# Varying an antibody Fv against HypC

HypC, here from Pseudomonadota, is a small protein that assists hydrogenase maturation. The site bound by this antibody Fv combines its N-terminal segment with several strands and loops, bordered by helix.

Target sequence: MCLGIPGRIIRITDAARKLAMVDVSGVQREVNVACVVEDARPVEDCVGHWVLVHVGFAMSRIDEDEAAATLRVLNELGEVQQELAAMAGTA

Starting Fv: VH: QVQLQESGPGLVKPSETLSLTCTVSGFSGGNQFYHWVRQAPGKGLEWLGVIHNKGNTNYNTPFTSRLTISVDTSKNQFSLKLSSVTAADTAVYYCARDDLTIDEHWGQGTLVTVSS VL: EIVLTQSPDFQSVTPKEKVTITCRASQSVLNILHWYQQKPDQSPKLLIKHASTLESGIPSRFSGSGSGTDFTLTINSLEAEDAATYYCQQSMDNPLTFGQGTKLEIK

Predicted starting complex, target first:
Amino acid sequence: MCLGIPGRIIRITDAARKLAMVDVSGVQREVNVACVVEDARPVEDCVGHWVLVHVGFAMSRIDEDEAAATLRVLNELGEVQQELAAMAGTA
Amino acid sequence: QVQLQESGPGLVKPSETLSLTCTVSGFSGGNQFYHWVRQAPGKGLEWLGVIHNKGNTNYNTPFTSRLTISVDTSKNQFSLKLSSVTAADTAVYYCARDDLTIDEHWGQGTLVTVSS
Amino acid sequence: EIVLTQSPDFQSVTPKEKVTITCRASQSVLNILHWYQQKPDQSPKLLIKHASTLESGIPSRFSGSGSGTDFTLTINSLEAEDAATYYCQQSMDNPLTFGQGTKLEIK
Repeated sequence: MCLGIPGRIIRITDAARKLAMVDVSGVQREVNVACVVEDARPVEDCVGHWVLVHVGFAMSRIDEDEAAATLRVLNELGEVQQELAAMAGTA
Repeated sequence: QVQLQESGPGLVKPSETLSLTCTVSGFSGGNQFYHWVRQAPGKGLEWLGVIHNKGNTNYNTPFTSRLTISVDTSKNQFSLKLSSVTAADTAVYYCARDDLTIDEHWGQGTLVTVSS
Repeated sequence: EIVLTQSPDFQSVTPKEKVTITCRASQSVLNILHWYQQKPDQSPKLLIKHASTLESGIPSRFSGSGSGTDFTLTINSLEAEDAATYYCQQSMDNPLTFGQGTKLEIK
């Protein structure tokens, strides 16, 4: 299953184009948030939300527990891969 | 299964607009991302941009002023227009569909030559 | 922009040997790195997604490892049909980028 990268919307950078600054693992980058804002609501309502980011788009809103779980899985995969390469151990 | 096919003129004059269409069989619901990627002869792969099925786009930085990607879901098509072309835009152009994670499908590619 | 640097650029290989191709990213891409195979006059074919997940239908002699900035594609017993150019590709950040490619030829 492909996972987007969890990020948190920090601020709106262009309300008309629906662009926002998103923090992804400590790196801020501009992301299109059009898919996670409601048509009848100010785009600023999405500030502070957690989202999955794919190819520069915010795909879906996730809650904080989902974001934390996804980040733990990504970090654990990195650690397990390094251990397996060093020891030829189990996954 | 999903199939993609590029179509369009194989020869474009300098300074004109390169225009390609990708026809996608089996459009489905959900989040789909449609990419254009090119490869100059003897060179590596270059990502041009992507469009979400709802019409939002992201372009590779050097192309932001010349590139337009659009989608027509009623025709199961997405397209590329690259304006003001030069010989440096001669390449094989690929379309691809990305269903977020599980499936990735590529067209067979089409060569576009920019020449007088 | 995240630059991906592959090594080697070219390798001539005897069938049945183990082949290792590396990809180094200029900044962390977590595990959001993919490997493609491209044969002459064909479109790229996804082999491995997210560093280590083998795509359906890809032979088990292919494997991937790594995270962060250093990644490896391994072919454990090279077959003649594996002669191709191999690319790594990251989708951590826009623009999406490919490595420069590694061409494998059969001796």

Numbering is sequential along each chain. All structures and binding changes are computed, not measured, and reflect how a prediction rates each variant's interface.

At the start, the heavy chain covers target His54 to Phe57, along with Met59. The light chain meets target Cys2, Ile5, Val24, Arg29, Val55 and Gln81. Each candidate is built on, and compared with, the best design so far, called the incumbent.

1. Heavy-chain N31D + N56L replaces a CDR-H1 asparagine with no stable contact and a CDR-H2 asparagine lying against target Phe57. Predicted binding is improved, and both replacements are kept. Asp31 meets target Met59, while Leu56 touches target Ala34 as well as Phe57. Leucine plausibly suits this nonpolar patch, although either replacement could be responsible.

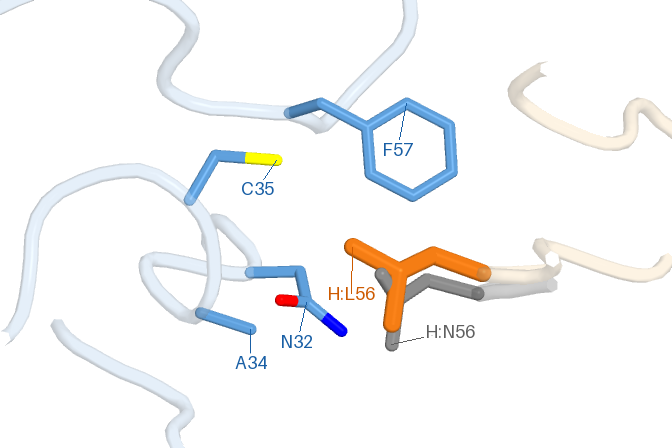
Heavy-chain N56L, with the old side chain gray, the new one orange, and target Asn32, Ala34, Cys35 and Phe57 blue. Dashes in these pictures mark polar contacts in a single prediction; the text follows the consensus of the predictions, so the two can differ.

2. Heavy-chain T101F alters a CDR-H3 threonine that has no lasting contact. Predicted binding is essentially unchanged, so the incumbent stays. The ring reaches target Leu3 and Leu52, but heavy-chain Ile102 loses Leu3, suggesting that one contact is traded for another.

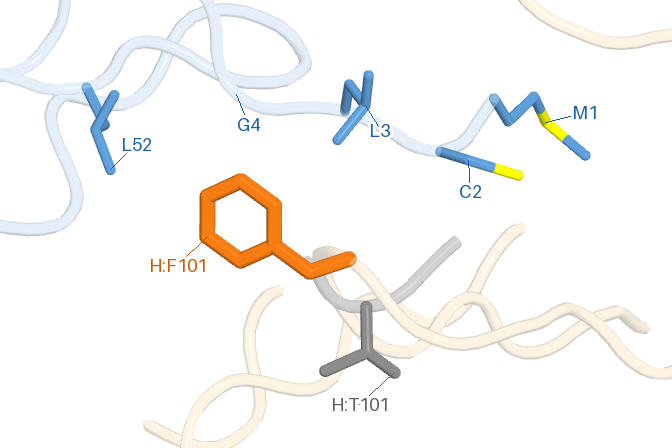
Heavy-chain T101F near target Met1 to Gly4 and Leu52.

3. Heavy-chain T101R + light-chain I32L + N94P changes the same threonine, a CDR-L1 isoleucine against target Ile5, and a CDR-L3 asparagine hydrogen-bonded to the target Val55 backbone. The candidate comes out about level and is set aside. Arg101 only grazes the target's N-terminus, Leu32 keeps the Ile5 contact, and Pro94 rests against target Val55 and Gly56. That packing may offset the lost hydrogen bond.

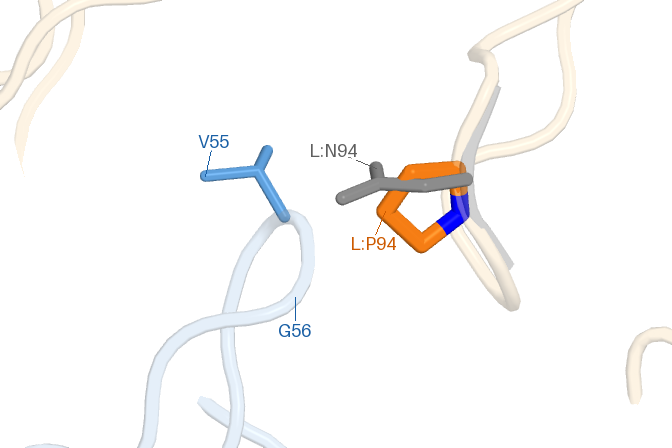
Light-chain N94P beside target Val55 and Gly56.

4. Heavy-chain F33Y + light-chain N94L again replaces that asparagine, along with the CDR-H1 ring covering target His54, Val55, Phe57 and Met59. The prediction hardly moves, and neither replacement is kept. Tyr33 touches the same four residues, and Leu94 meets target Val55 and Gly56. An added ring hydroxyl appears tolerable in this combination.

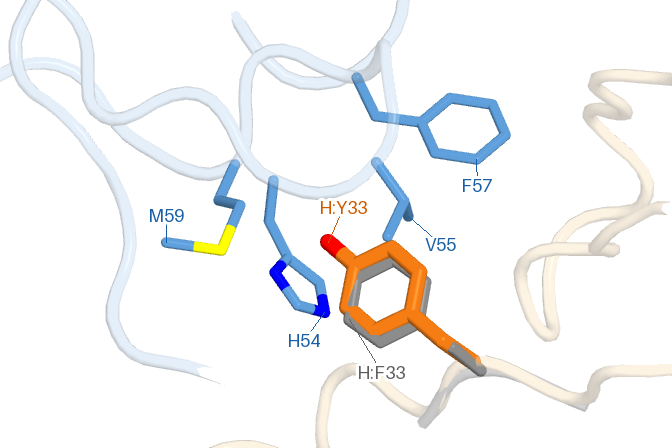
Heavy-chain F33Y with target His54, Val55, Phe57 and Met59.

5. Heavy-chain F33Q + light-chain L96K replaces the same ring and a CDR-L3 leucine that brushes target Val55. Predicted binding is greatly reduced, and the pair is dropped. No reliable pose emerges, so new contacts cannot be assigned. Losing a broad aromatic surface and placing a charge near valine are both plausible costs.

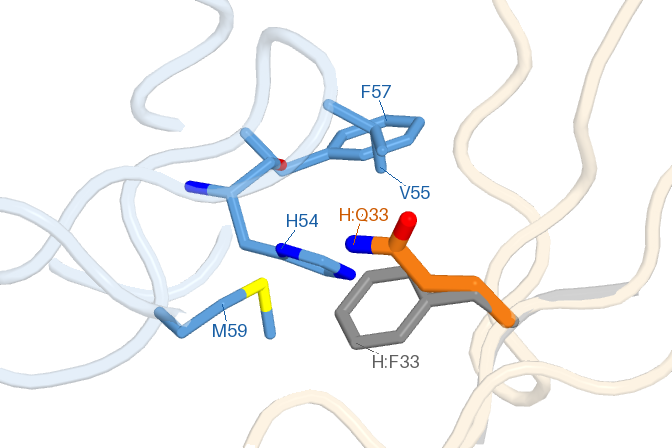
Heavy-chain F33Q, laid onto the incumbent's pose, with target His54, Val55, Phe57 and Met59.

6. Heavy-chain I102G removes a CDR-H3 side chain that rests on target Leu3. The candidate comes out ahead in the prediction and becomes the incumbent. Glycine itself makes little contact, but heavy-chain Leu100 gains a backbone-to-backbone hydrogen bond with target Gly4. Heavy-chain Glu104 now touches target Met1, whose backbone also bonds to light-chain Tyr36. A smaller, more flexible residue probably lets the target's N-terminal segment settle closer.

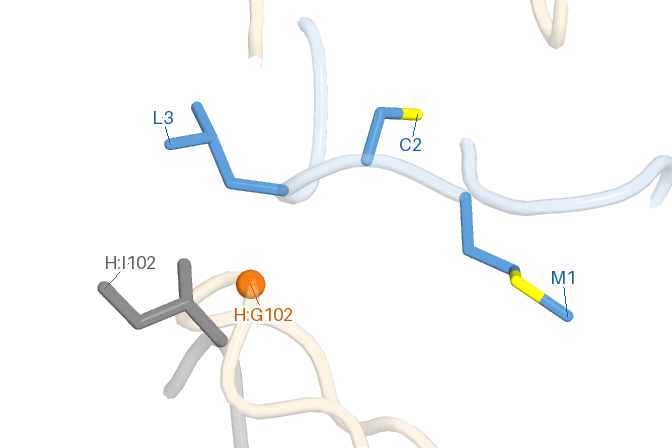
Heavy-chain I102G beside target Met1, Cys2 and Leu3.

7. Heavy-chain D98L replaces a CDR-H3 aspartate that touches target Met1 and hydrogen-bonds to target His54. Predicted binding is reduced, so aspartate stays. Leucine keeps the methionine contact but cannot bond to the histidine, and the backbone bond to target Gly4 also disappears. The polar group seems to supply something that similar bulk cannot.

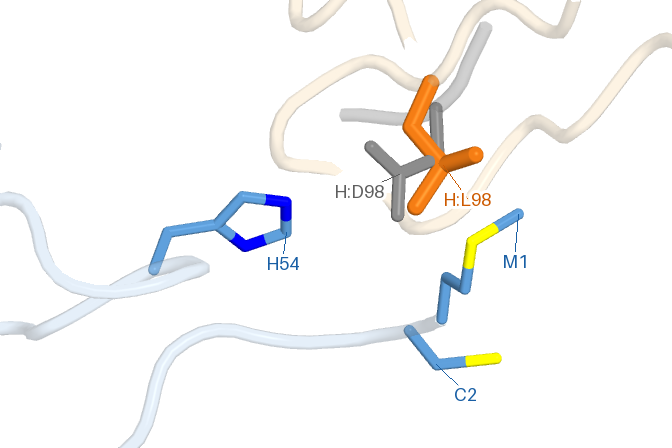
Heavy-chain D98L with target Met1, Cys2 and His54.

8. Light-chain M92Y changes a CDR-L3 methionine that lies against target Val24 and Val27 and bonds through its backbone to target Arg29. With predicted binding about the same, the incumbent holds. Tyrosine adds hydrogen bonds to Arg29 and the Val24 backbone but gives up Val27, while light-chain Leu30 loses Val24. Gains and losses may cancel.

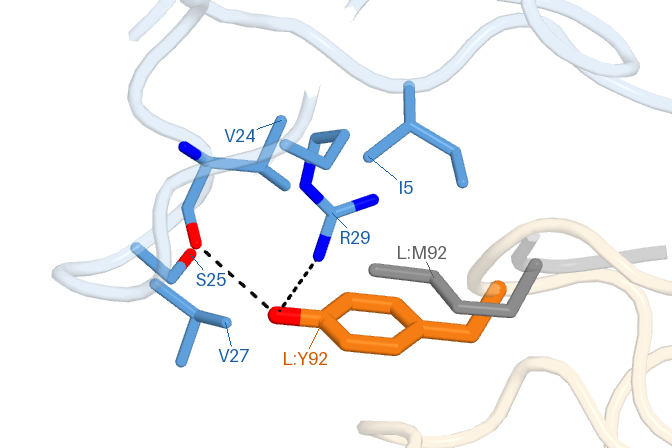
Light-chain M92Y near target Val24, Val27 and Arg29.

9. Heavy-chain F33Y + G102K + light-chain I32V alters the ring over the target His54 patch, the glycine beside target Cys2 and Leu3, and the isoleucine on target Ile5. This candidate falls far behind in the prediction and is discarded. It has no dependable pose. Since Tyr33 is tolerated in candidate 4, crowding by lysine is a reasonable suspect, although the shorter valine may contribute.

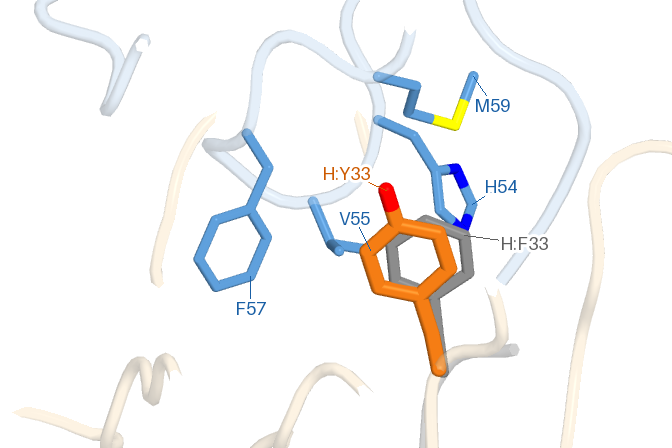
Heavy-chain F33Y beside target His54, Val55, Phe57 and Met59.

10. Heavy-chain D98G removes the side chain that contacts target Met1 and His54. The candidate comes out behind in the prediction and is not kept. Glycine holds neither residue, heavy-chain Glu104 and Trp106 lose their packing against Met1, and the bond to target Gly4 goes. Together with candidate 7, this suggests that aspartate helps organize the loop against the target.

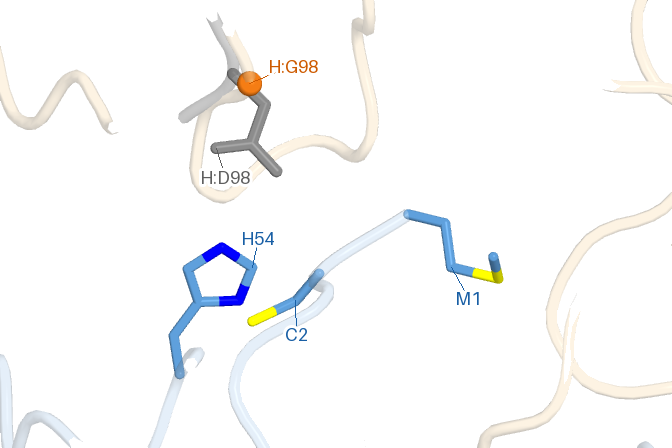
Heavy-chain D98G with target Met1, Cys2 and His54.

11. Heavy-chain D31H + light-chain I32Y puts rings in place of residues touching target Met59 and Ile5, respectively. Predicted binding is reduced, and the incumbent stays. Both contacts survive, and His31 adds a hydrogen bond to the Met59 backbone, but light-chain Leu30 loses target Val24. These contacts do not clearly explain the decline.

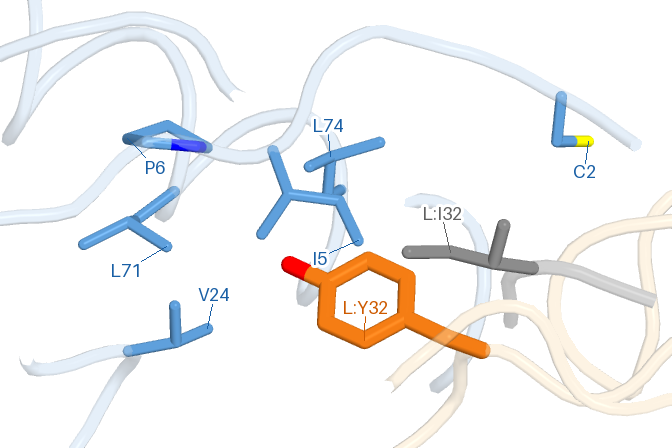
Light-chain I32Y near target Ile5, Pro6, Val24 and Leu74.

12. Heavy-chain H52I replaces a CDR-H2 histidine resting on target Met59. Predicted binding is improved, and the replacement is carried forward. Isoleucine spans target Phe57 and Met59, although heavy-chain Val50 loses Phe57. A branched hydrocarbon probably matches these two nonpolar side chains better than a polar imidazole does.

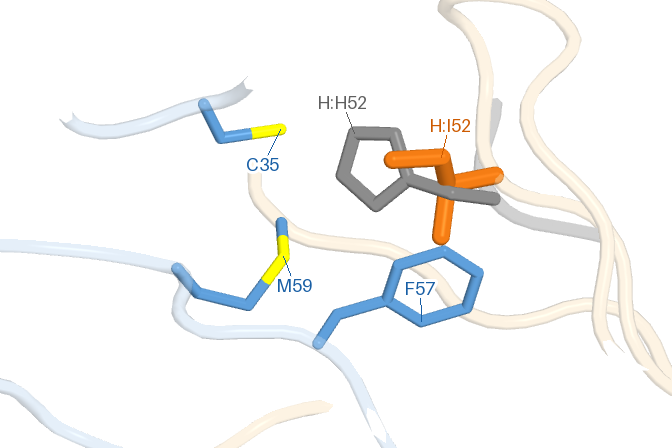
Heavy-chain H52I with target Cys35, Phe57 and Met59.

13. Heavy-chain D31H + L56N changes the aspartate on target Met59 and returns the leucine on target Phe57 to asparagine. Predicted binding drops sharply, and the pair is rejected. Both new residues keep the same partners, so the contacts offer no explanation. A poorer chemical match would agree with candidate 1, but neither position is tested alone.

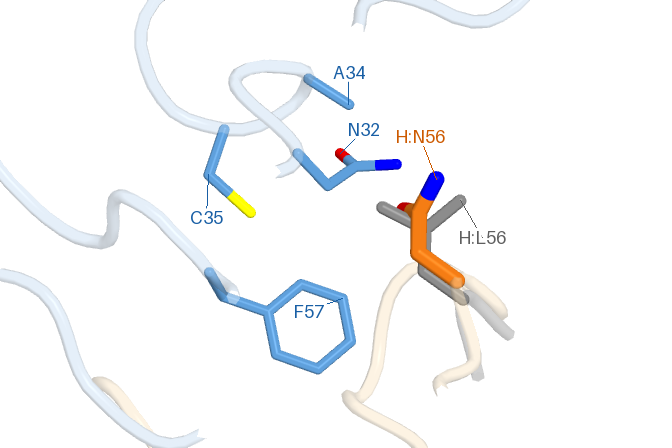
Heavy-chain L56N near target Asn32, Ala34, Cys35 and Phe57.

14. Heavy-chain V50Y + light-chain L96M alters a CDR-H2 valine touching target Val55 and a leucine now touching target Met1 and Val55. The candidate comes out far behind in the prediction, leaving the incumbent in place. Met96 keeps both contacts, and Tyr50 bonds to the target backbone at His54 and Val55. However, heavy-chain Phe33 loses target Val55 and Phe57, so tyrosine's bulk may disrupt more than its hydrogen bonds repay.

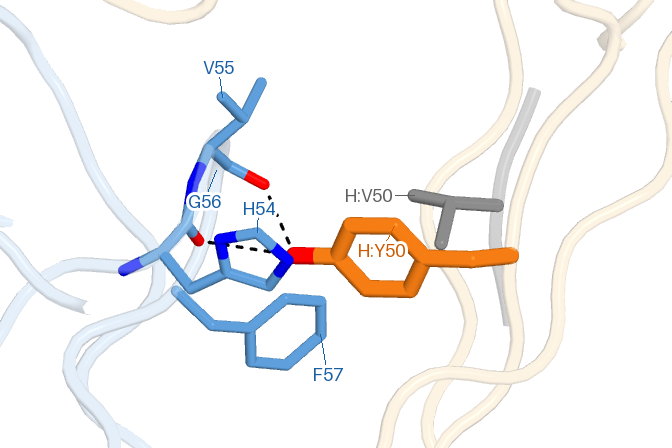
Heavy-chain V50Y beside target His54 to Phe57.

15. Heavy-chain L100M + light-chain Q89I + N94V replaces a CDR-H3 leucine on target His54 and Met59, plus two CDR-L3 amides bonded to the target backbone at Met1 and Val55, respectively. The candidate comes out ahead in the prediction, and all three replacements are kept. Met100 retains leucine's partners and adds packing and a backbone hydrogen bond at target Gly4. Ile89 only brushes Met1, while Val94 stays against Val55. Flexible methionine may fit this surface better, but its share of the gain is unknown.

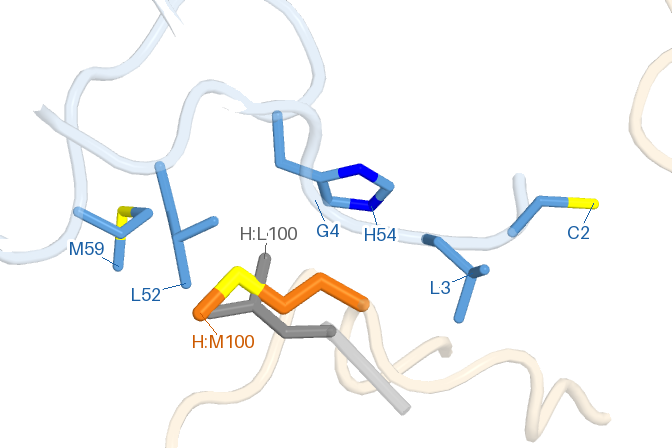
Heavy-chain L100M near target Gly4, His54 and Met59.

16. Light-chain Q27Y changes a CDR-L1 glutamine that just reaches target Arg29. Predicted binding is effectively unchanged, and glutamine stays. Tyrosine finds no steady partner, as might be expected at the rim of an interface.

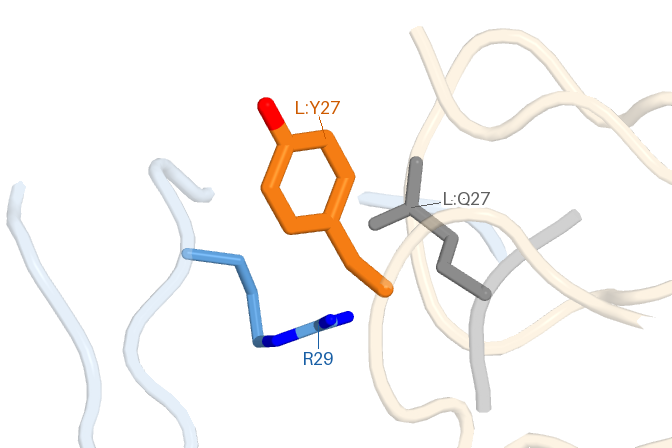
Light-chain Q27Y with target Arg29.

17. Light-chain Q27D puts an acid in place of the same glutamine beside target Arg29. The prediction is again about level, and the incumbent remains. Aspartate only skims the arginine, apparently too loosely for the opposite charges to help.

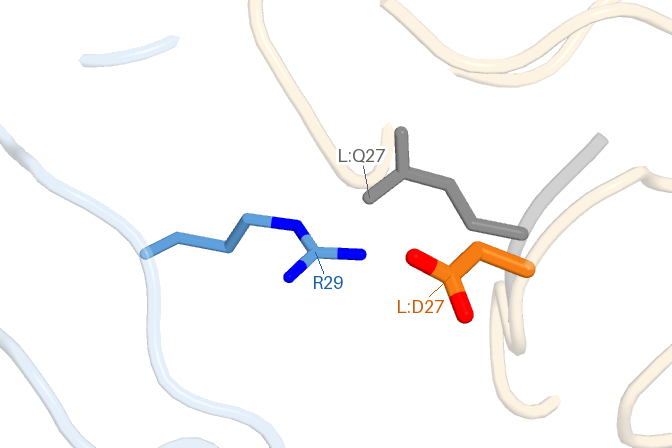
Light-chain Q27D with target Arg29.

The best design overall is candidate 15, carrying heavy-chain N31D + H52I + N56L + L100M + I102G and light-chain Q89I + N94V. Its predicted binding is greatly improved over the start, with moderate confidence in the modelled interface.

Final Fv: VH: QVQLQESGPGLVKPSETLSLTCTVSGFSGGDQFYHWVRQAPGKGLEWLGVIINKGLTNYNTPFTSRLTISVDTSKNQFSLKLSSVTAADTAVYYCARDDMTGDEHWGQGTLVTVSS VL: EIVLTQSPDFQSVTPKEKVTITCRASQSVLNILHWYQQKPDQSPKLLIKHASTLESGIPSRFSGSGSGTDFTLTINSLEAEDAATYYCIQSMDVPLTFGQGTKLEIK

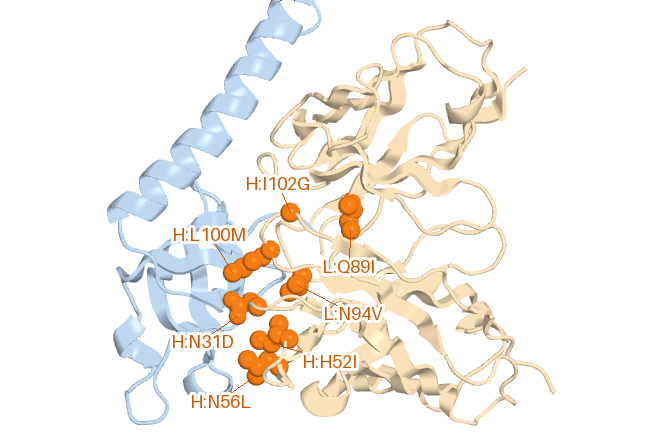
The final complex, with the target pale blue, the binder pale orange, and side chains that differ from the start as orange spheres.

The predictions favor nonpolar cover for target Val55, Phe57 and Met59: an aromatic ring at heavy-chain 33, compact valine at 50, and aliphatic residues at 52 and 56, the last supported only together with Asp31. At target His54 and the N-terminus, they favor heavy-chain Asp98 for hydrogen bonding, Gly102 apparently for room, and Met100 in combination with light-chain Ile89 and Val94. Light-chain Ile32, Met92 and Leu96 supply further nonpolar contact, while light-chain Asp93 forms a salt bridge with target Arg29.

The predictions disfavor losing heavy-chain Asp98. On the evidence of combined replacements, they also disfavor bulk at heavy-chain 50 or 102, histidine at heavy-chain 31, and glutamine at heavy-chain 33 paired with lysine at light-chain 96. Extra hydrogen bonds bring no assured gain in predicted binding when neighboring packing is lost.